Changing a minibinder against a Bacillota XRE family transcriptional regulator

The target is an XRE family transcriptional regulator from Bacillota, or possibly one domain of it.

Target sequence: MILTEEIENSLKNEAEIDDLLKQIHDMDFSEYIHHLFEKYHLKEADIIRKSGLERTYAYKIIRGEKGKNAKDKIYRLALAMNLTQKETNHLLSLNNAGDLYPHNARDLILLNGLLKKQTVEEVNIELYNHDLEPLKD

Starting minibinder: NEEEEEEEIEEDKKEEKELIFEIGDMLFEMYEDGEASEEDMEKLRKAIREWRRVRRRRKKREKKLQ

The predicted pose of the binder on its target:
Amino acid sequence: MILTEEIENSLKNEAEIDDLLKQIHDMDFSEYIHHLFEKYHLKEADIIRKSGLERTYAYKIIRGEKGKNAKDKIYRLALAMNLTQKETNHLLSLNNAGDLYPHNARDLILLNGLLKKQTVEEVNIELYNHDLEPLKD
Amino acid sequence: NEEEEEEEIEEDKKEEKELIFEIGDMLFEMYEDGEASEEDMEKLRKAIREWRRVRRRRKKREKKLQ
Repeated sequence: MILTEEIENSLKNEAEIDDLLKQIHDMDFSEYIHHLFEKYHLKEADIIRKSGLERTYAYKIIRGEKGKNAKDKIYRLALAMNLTQKETNHLLSLNNAGDLYPHNARDLILLNGLLKKQTVEEVNIELYNHDLEPLKD
Repeated sequence: NEEEEEEEIEEDKKEEKELIFEIGDMLFEMYEDGEASEEDMEKLRKAIREWRRVRRRRKKREKKLQ
């Protein structure tokens, strides 16, 4: 609400306000992740391989299809893509998969993995060392 | 020529979309943090104004081409 008011005050043109709000609202998981692939010059085949996800299923996730354990699977992609914490949480939010929170021991290990640019295997070792479930695939 | 005008319009559309991603990232960050400094708000205002500038330029070019 307050941020919507800021947009309205900045533009003052109803057609422009409506267009901006529509484009922001219509941004979905598929558009955002493809933007990130383009931004960082990433190849989908390489990222899918690094993520350890099954190929057909990984392409479905990248297209925005929801499924079981979406948080861990999206995290695997984010880690392979070397995304920041903010980019990763943005993707998770667009899929309604739940954000990474620093007050959750498992999420702290996942956040540290992003910060250190760890591989999926390295993150799974850290999870194992703390008696936590590995990243679902 | 028309081909050059069409290329400039497509470049404007790409620039507009990049600004939408930037604005979206700013809005998401402010939501996650639960707060925004005046510096953050000014960055948001600047991005919105830049989006408007590029959008108006694109609309003008599209009008010339029709």

All structures here are predicted, and every change in binding is a computational model's assessment of those structures, not a measurement.

The first variant, p.Phe28Met/p.Arg56His, ranks far lower than the starting design. In binder helix 1, Phe28 lies against the target's Asn89, His90 and Ser93, whereas methionine keeps only His90. In helix 2, histidine loses Arg56's salt bridge to target Glu16. Either loss could matter.

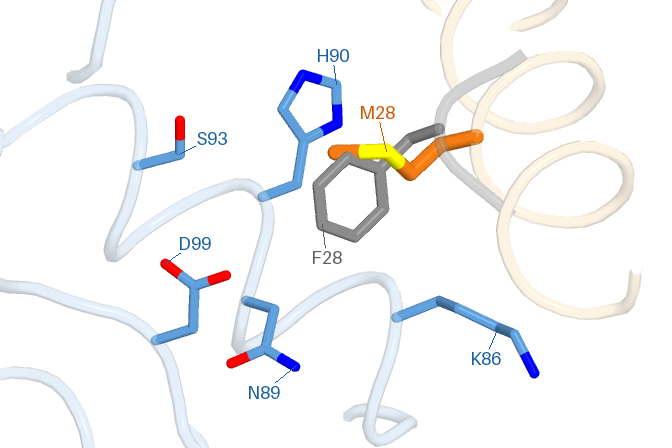
The p.Phe28Met change near target Asn89, His90 and Ser93, with the old side chain gray, the new one orange and target residues blue. Here and below, any dashes link polar atoms that lie close in one sampled model; the text goes by what most predictions agree on, which may be fewer bonds.

Next, p.Glu29Asp/p.Glu42Lys/p.Arg52Leu/p.Arg61Lys is expected to be a weaker binder. The shorter aspartate in helix 1 still touches target Lys86 but loses the salt bridge. In helix 2, Arg52 hydrogen-bonds to the backbone of target Ser10 and rests against Leu11 and Glu16; leucine, with no side-chain donor, retains only Glu16. Binder positions 42 and 61 make no steady contact before or after.

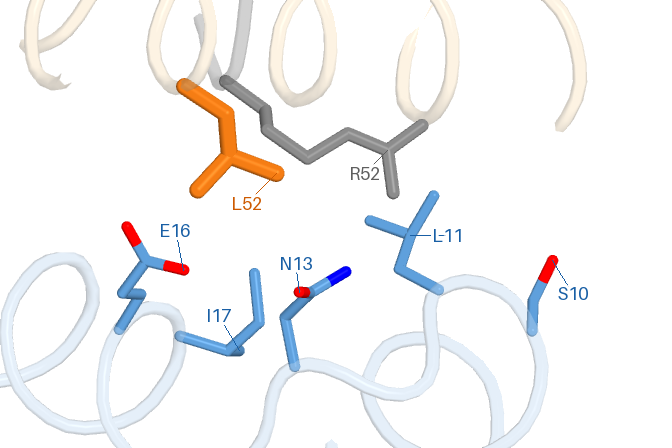
The p.Arg52Leu change beside target Ser10, Leu11 and Glu16.

The calculation disfavors p.Arg45Pro/p.Arg55Tyr. These helix 2 arginines form salt bridges, Arg45 with target Glu6 and Arg55 with target Glu16 and Asp19. Proline touches target Glu6 and Ile7, and tyrosine hydrogen-bonds to Asp19, but neither offers a positive charge to this acidic surface. Proline may also strain the helix.

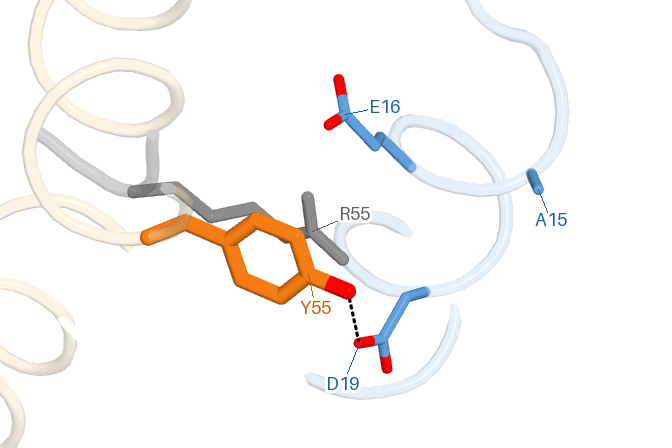
The p.Arg55Tyr change near target Glu16 and Asp19.

The variant p.Gly24Ala/p.Glu35Ser ranks higher and becomes the incumbent, so both changes carry forward. Gly24 in helix 1 only grazes target His90, while alanine's methyl group reaches target Met27. Alanine also suits a helix better than glycine. Binder position 35, in the loop, has no steady contact either way, although removing an acid could help against an acidic target. Their separate contributions are unknown.

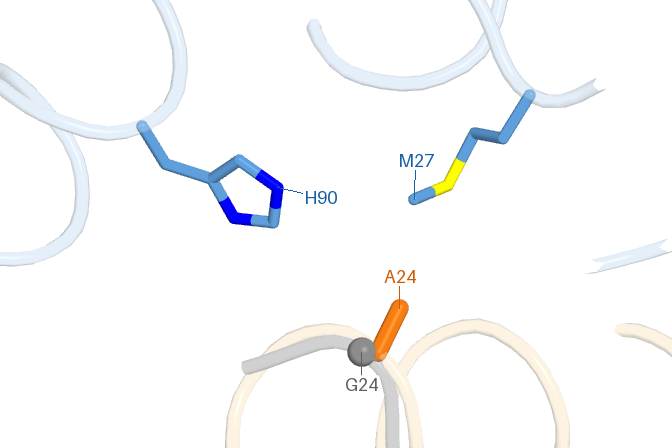
The p.Gly24Ala change with target Met27 and His90.

Against this incumbent, p.Ile20Leu/p.Ala24Ile/p.Glu29His/p.Arg55Lys ranks about level and is not kept. The pose shifts. In helix 1, Leu20 adds target Ile24 and Met27 to the existing Gln23 contact, and the new isoleucine trades target Met27 for Ile24 and Tyr32. Lys55 preserves both salt bridges. However, His29 loses target Lys86, and binder Asp25 swaps target Tyr32 for His35. Gains and losses may cancel.

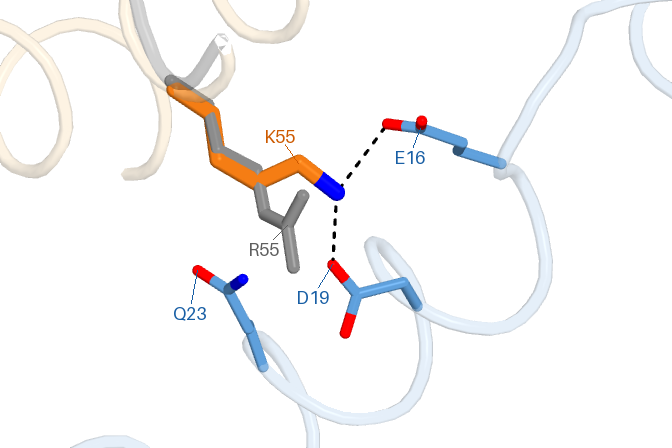
The p.Arg55Lys change near target Glu16 and Asp19, with the old binder laid onto the new pose.

With p.Asp25Glu/p.Phe28Leu, the design ranks much worse. Asp25 in helix 1 hydrogen-bonds to target Tyr32 and His90. The longer glutamate keeps Tyr32 and pairs with target Lys39, but loses His90 and approaches the like-charged Glu87. Leu28, like methionine earlier, touches only target His90, suggesting that a flat ring covers this patch better.

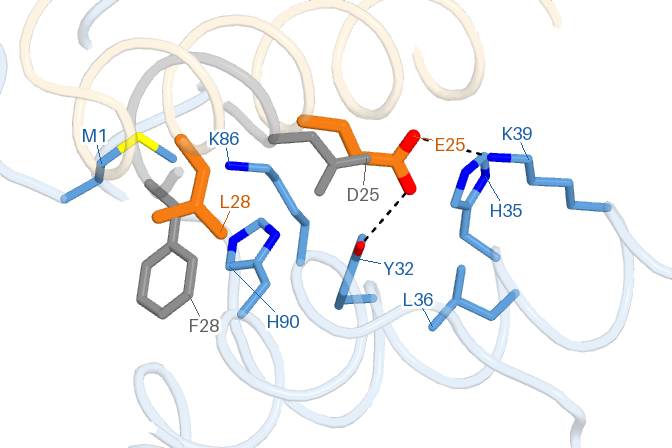
The p.Asp25Glu/p.Phe28Leu changes among target Tyr32, Lys39 and His90.

The variant p.Phe28Thr/p.Glu32Trp/p.Arg45Lys/p.Arg52Tyr is strongly disfavored. The model cannot place it reliably, so its contacts are unknown. It removes the binder's Phe28 ring and replaces Glu32, a helix 1 residue that hydrogen-bonds to target Tyr101 in the incumbent. It also alters the arginines facing target Glu6 and Ser10.

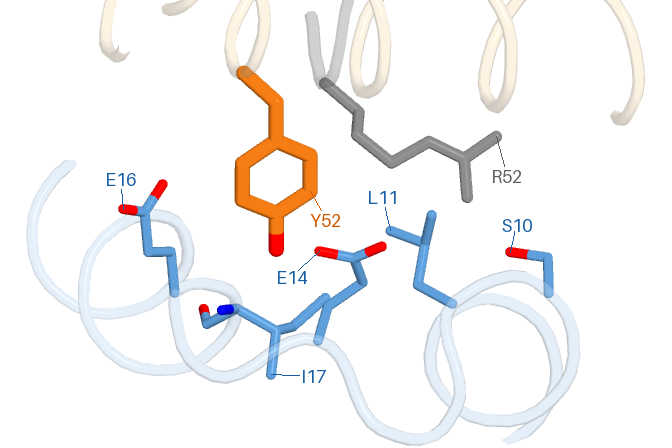
The p.Arg52Tyr change with target Ser10, Leu11 and Glu16.

A much weaker binder is expected from p.Ile20Ala/p.Glu29Pro. Alanine only brushes target Leu20, Gln23 and Ile24, where isoleucine sat against Gln23. Proline touches target Lys86 without a salt bridge and lacks the backbone NH that helix 1 would normally use. Binder Phe21, Ala24 and Leu27 also lose contacts, consistent with a disturbance along that helix.

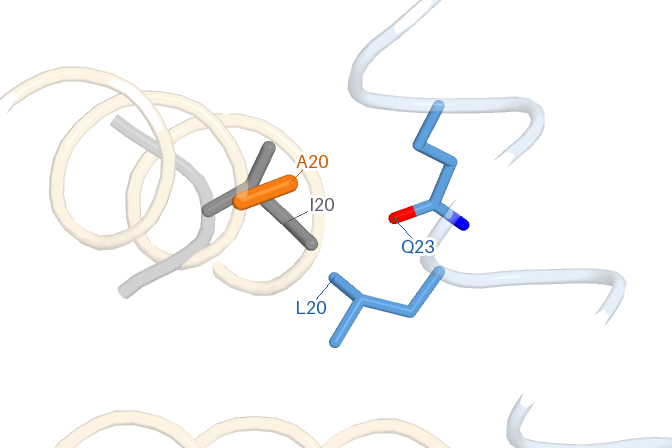
The p.Ile20Ala change beside target Leu20 and Gln23.

The combination p.Phe28Asp/p.Glu29Tyr/p.Arg45Glu/p.Arg55Ala is far inferior by the score. No dependable pose emerges. It removes the ring at binder position 28 and the charges that paired with target Lys86, Glu6, Glu16 and Asp19. An acid at binder position 45 might also repel target Glu6.

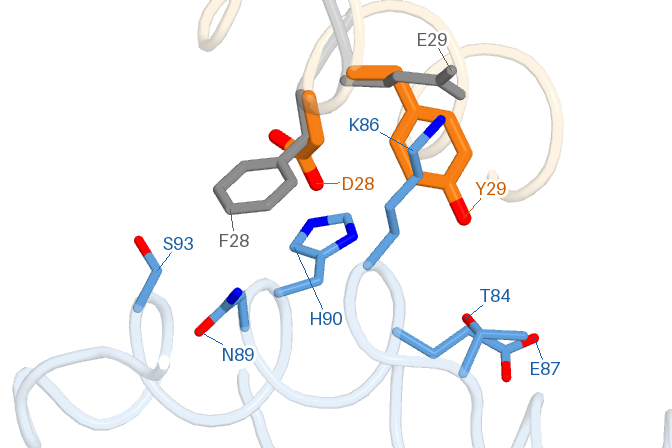
The p.Phe28Asp/p.Glu29Tyr changes near target Lys86, Asn89 and His90, with the variant laid onto the earlier design's pose.

Next, p.Met30Val/p.Arg52His ranks far below the incumbent. Valine in helix 1 keeps methionine's contact with target Leu3. Histidine stays against target Leu11 and Glu16, but hydrogen-bonds to Glu16 instead of the Ser10 backbone, and binder Arg56 loses its salt bridge. Arginine's reach and charge may matter, as may valine's poor fit to helices; the contacts alone hardly explain so large a drop.

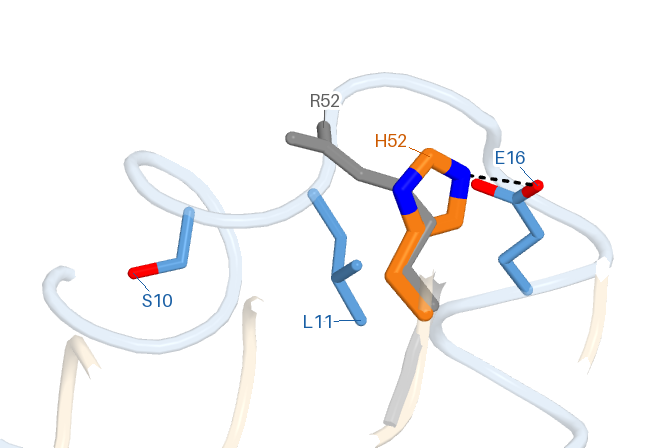
The p.Arg52His change among target Ser10, Leu11 and Glu16.

The variant p.Glu32Ile/p.Arg45Tyr ranks lower. Isoleucine cannot keep the hydrogen bond to target Tyr101 and only skims Asp99. Tyrosine gives up the salt bridge to target Glu6 and finds no steady partner. Binder Leu27 and Met30 also leave target Leu3, and new contacts with target Leu20 and Ile24 apparently do not compensate.

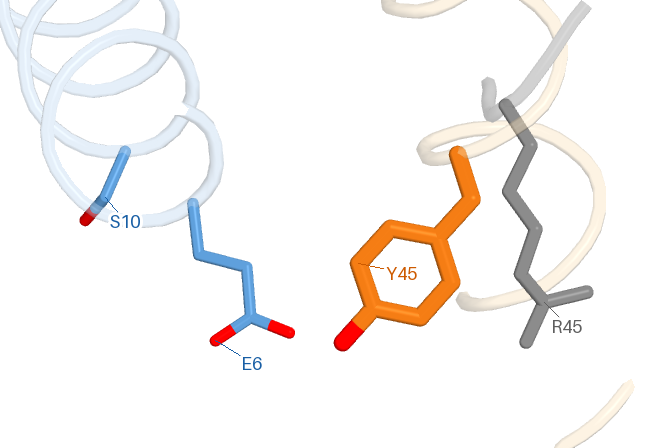
The p.Arg45Tyr change near target Glu6 and Ser10.

For p.Glu18Trp/p.Phe28Tyr/p.Glu32Leu/p.Met41Gln, the prediction is weaker binding. Trp18 in helix 1 replaces an acid close to target Glu38 and lies against His35, Glu38 and Lys39. Tyr28 keeps the ring contacts and adds hydrogen bonds to target Asp99 and the Asn89 backbone. Leu32 touches target Lys86 and Tyr101 without a hydrogen bond, while Gln41 in helix 2 still meets target Glu6. These gains do not explain the result, though binder Arg52 does lose its bond to target Ser10.

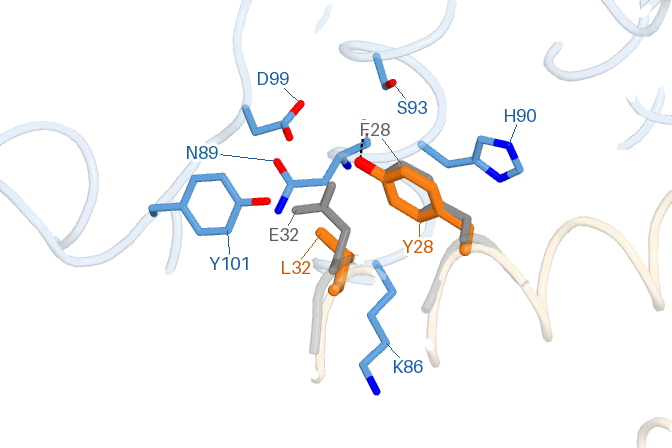
The p.Phe28Tyr/p.Glu32Leu changes near target Asn89, His90, Asp99 and Tyr101.

The calculation heavily disfavors p.Phe21Met/p.Phe28Leu/p.Glu29Ala/p.Arg45Glu. Its placement is too uncertain to read contacts from. In the incumbent, Phe21 of helix 1 nestles among target Met27, Glu31, Tyr32 and His35. Losing both phenylalanines, along with the partners of target Lys86 and Glu6, plausibly leaves too little to anchor the binder.

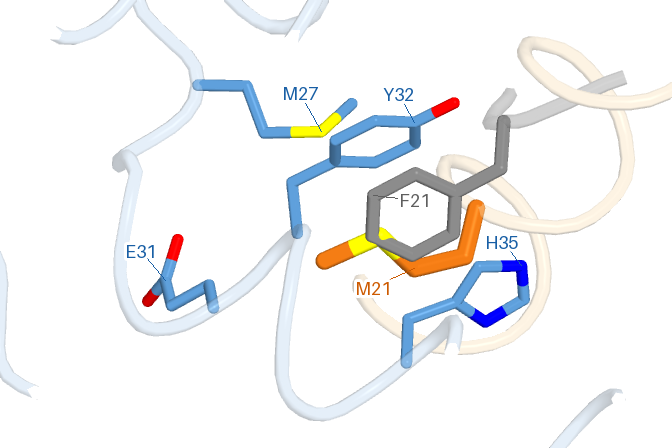
The p.Phe21Met change among target Met27, Glu31, Tyr32 and His35.

The pair p.Asp33Arg/p.Arg56Glu is inferior by the score. Asp33 in helix 1 has only a glancing contact with target Lys86, and arginine makes no steady one. At binder position 56, the salt bridge with target Glu16 becomes a meeting of like charges, a likely cost. Hydrogen bonds to target Tyr101 and Ser10 also disappear.

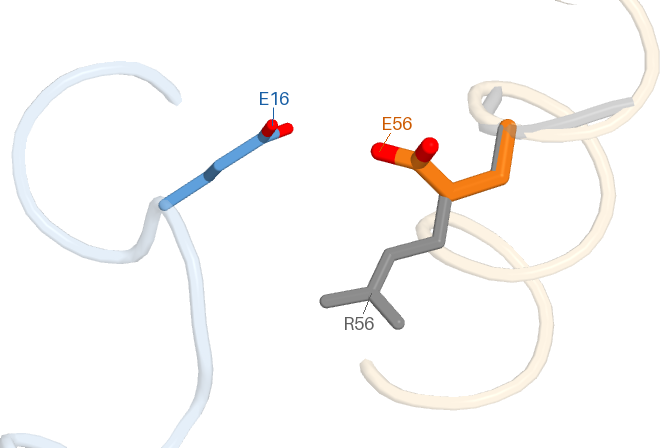
The p.Arg56Glu change near target Glu16, with the old binder laid onto the new pose.

With p.Asp25Leu/p.Phe28Tyr, the design ranks far lower. Leucine touches target Lys86 and His90 but cannot make aspartate's hydrogen bonds. Tyrosine again keeps the ring contacts and bonds to the target's Asn89 backbone. The pose shifts, and binder Met41 and Arg45 leave target Glu6. Since the earlier Tyr28 variant falls less, the loss of Asp25 may contribute.

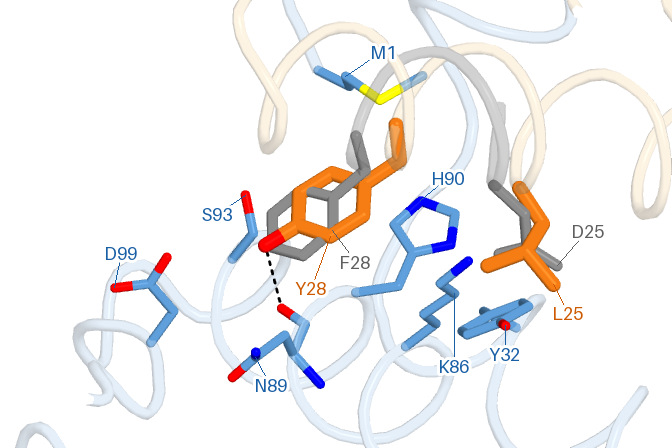
The p.Asp25Leu/p.Phe28Tyr changes near target Tyr32, Lys86, Asn89 and His90.

The variant p.Asp25Met/p.Arg52Thr ranks worse. Methionine lies against target Lys86, Glu87 and His90, without the bonds to Tyr32 and His90. The short threonine keeps only target Leu11, and binder Arg55 loses its salt bridge to target Glu16. Nonpolar contact seems an inadequate replacement for these polar interactions.

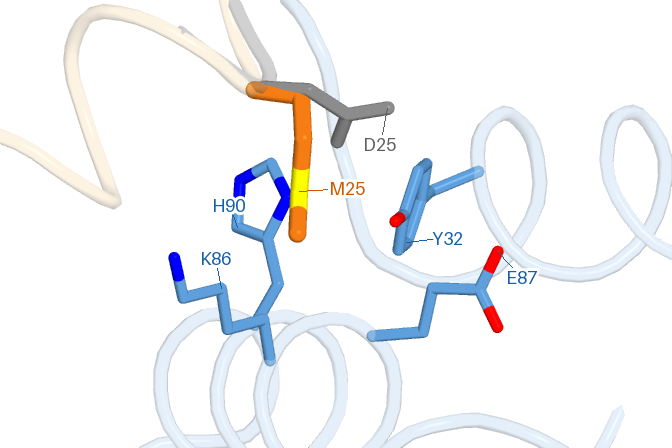
The p.Asp25Met change among target Tyr32, Lys86, Glu87 and His90.

Next, p.Asn1Gly/p.Ile23Thr/p.Glu32Gln/p.Lys59Ile is expected to be a stronger binder, and all its changes pass into the new incumbent. In helix 1, Thr23 settles against target Ile24, which isoleucine only grazed. Gln32 hydrogen-bonds to target Asp99 in place of Tyr101; a neutral amide can donate a bond to an acid that glutamate would repel. Binder positions 1, at the terminus, and 59, in helix 2, remain without steady contacts. The pose shifts, bringing binder Ala24, Met30 and Tyr31 against target Ile24, Ile7 and Thr4 respectively, while contacts with target Leu3 and Glu6 are lost. No single change can be credited.

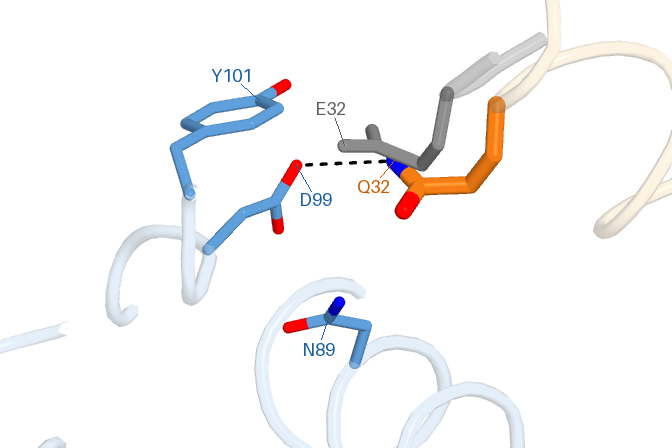
The p.Glu32Gln change near target Asp99 and Tyr101.

Compared with that incumbent, p.Phe21Gln/p.Asp25His/p.Glu29Met/p.Ala36Asp ranks much lower. The model finds no trustworthy pose. The changes remove the ring beside target Met27 and Tyr32 and the acids facing His90 and Lys86. They also put a charge at loop residue Ala36, which in the incumbent touches target Ile7 and shares a backbone hydrogen bond with Ile2.

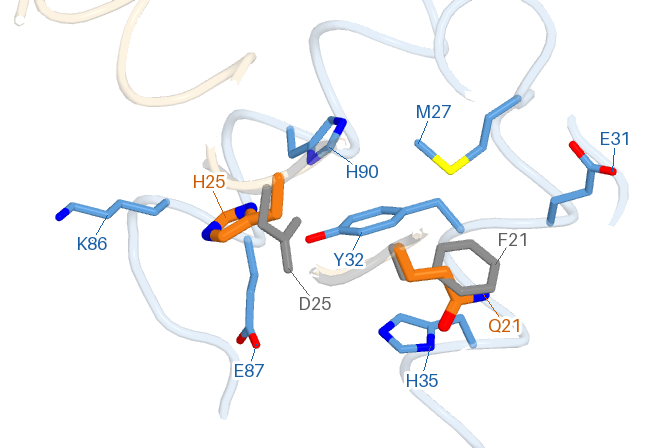
The p.Phe21Gln/p.Asp25His changes near target Met27, Tyr32, His35 and His90, with the variant laid onto the earlier design's pose.

The best design overall carries p.Asn1Gly/p.Ile23Thr/p.Gly24Ala/p.Glu32Gln/p.Glu35Ser/p.Lys59Ile. It ranks far higher than the start, and its interface is predicted with confidence.

Final sequence: GEEEEEEEIEEDKKEEKELIFETADMLFEMYQDGSASEEDMEKLRKAIREWRRVRRRRIKREKKLQ

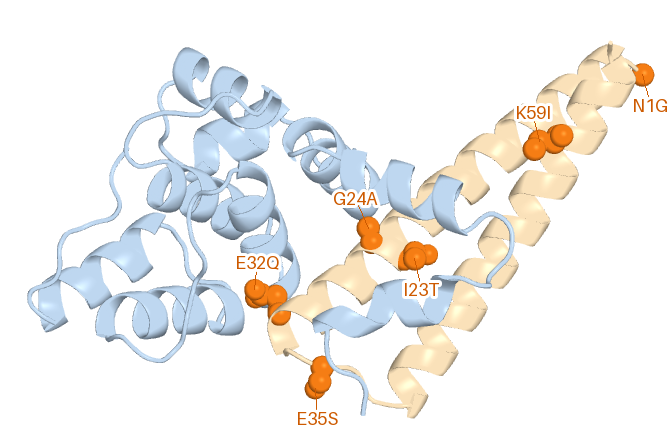
The final complex, with the target pale blue, the binder pale orange and side chains that differ from the start as orange spheres.

Because changes always come in groups, the preferences at individual positions are inferences. In helix 1, the predictions favor phenylalanine at binder position 21, against target Met27, Glu31, Tyr32 and His35, and at 28, against target Asn89, His90 and Ser93. Between them they favor Asp25, bonding to target Tyr32 and His90. Every variant replacing one of these residues ranks lower. Binder Glu29 pairs with target Lys86, although one variant loses it without a net cost. A neutral donor such as Gln32 appears to suit target Asp99.

Nonpolar contact comes from binder Ile20, Thr23, Ala24 and Leu27 around target Leu20, Gln23 and Ile24, and from binder Met30, Tyr31, Met41, Leu44, Ile48 and Trp51 across target Ile7, Leu11 and Leu20. The loop's Gly34 and Ala36 make backbone hydrogen bonds with target Thr4 and Ile2. Several of these positions are never varied.

In helix 2, the predictions favor long, positive side chains at binder positions 45, 52, 55 and 56, which in the final pose face target Glu14, Glu16 and Asp19. Arginine fills each, and lysine may serve at 55. The calculation disfavors variants that put acids or uncharged residues in this row, proline within the helices, or nonpolar side chains in place of binder Asp25.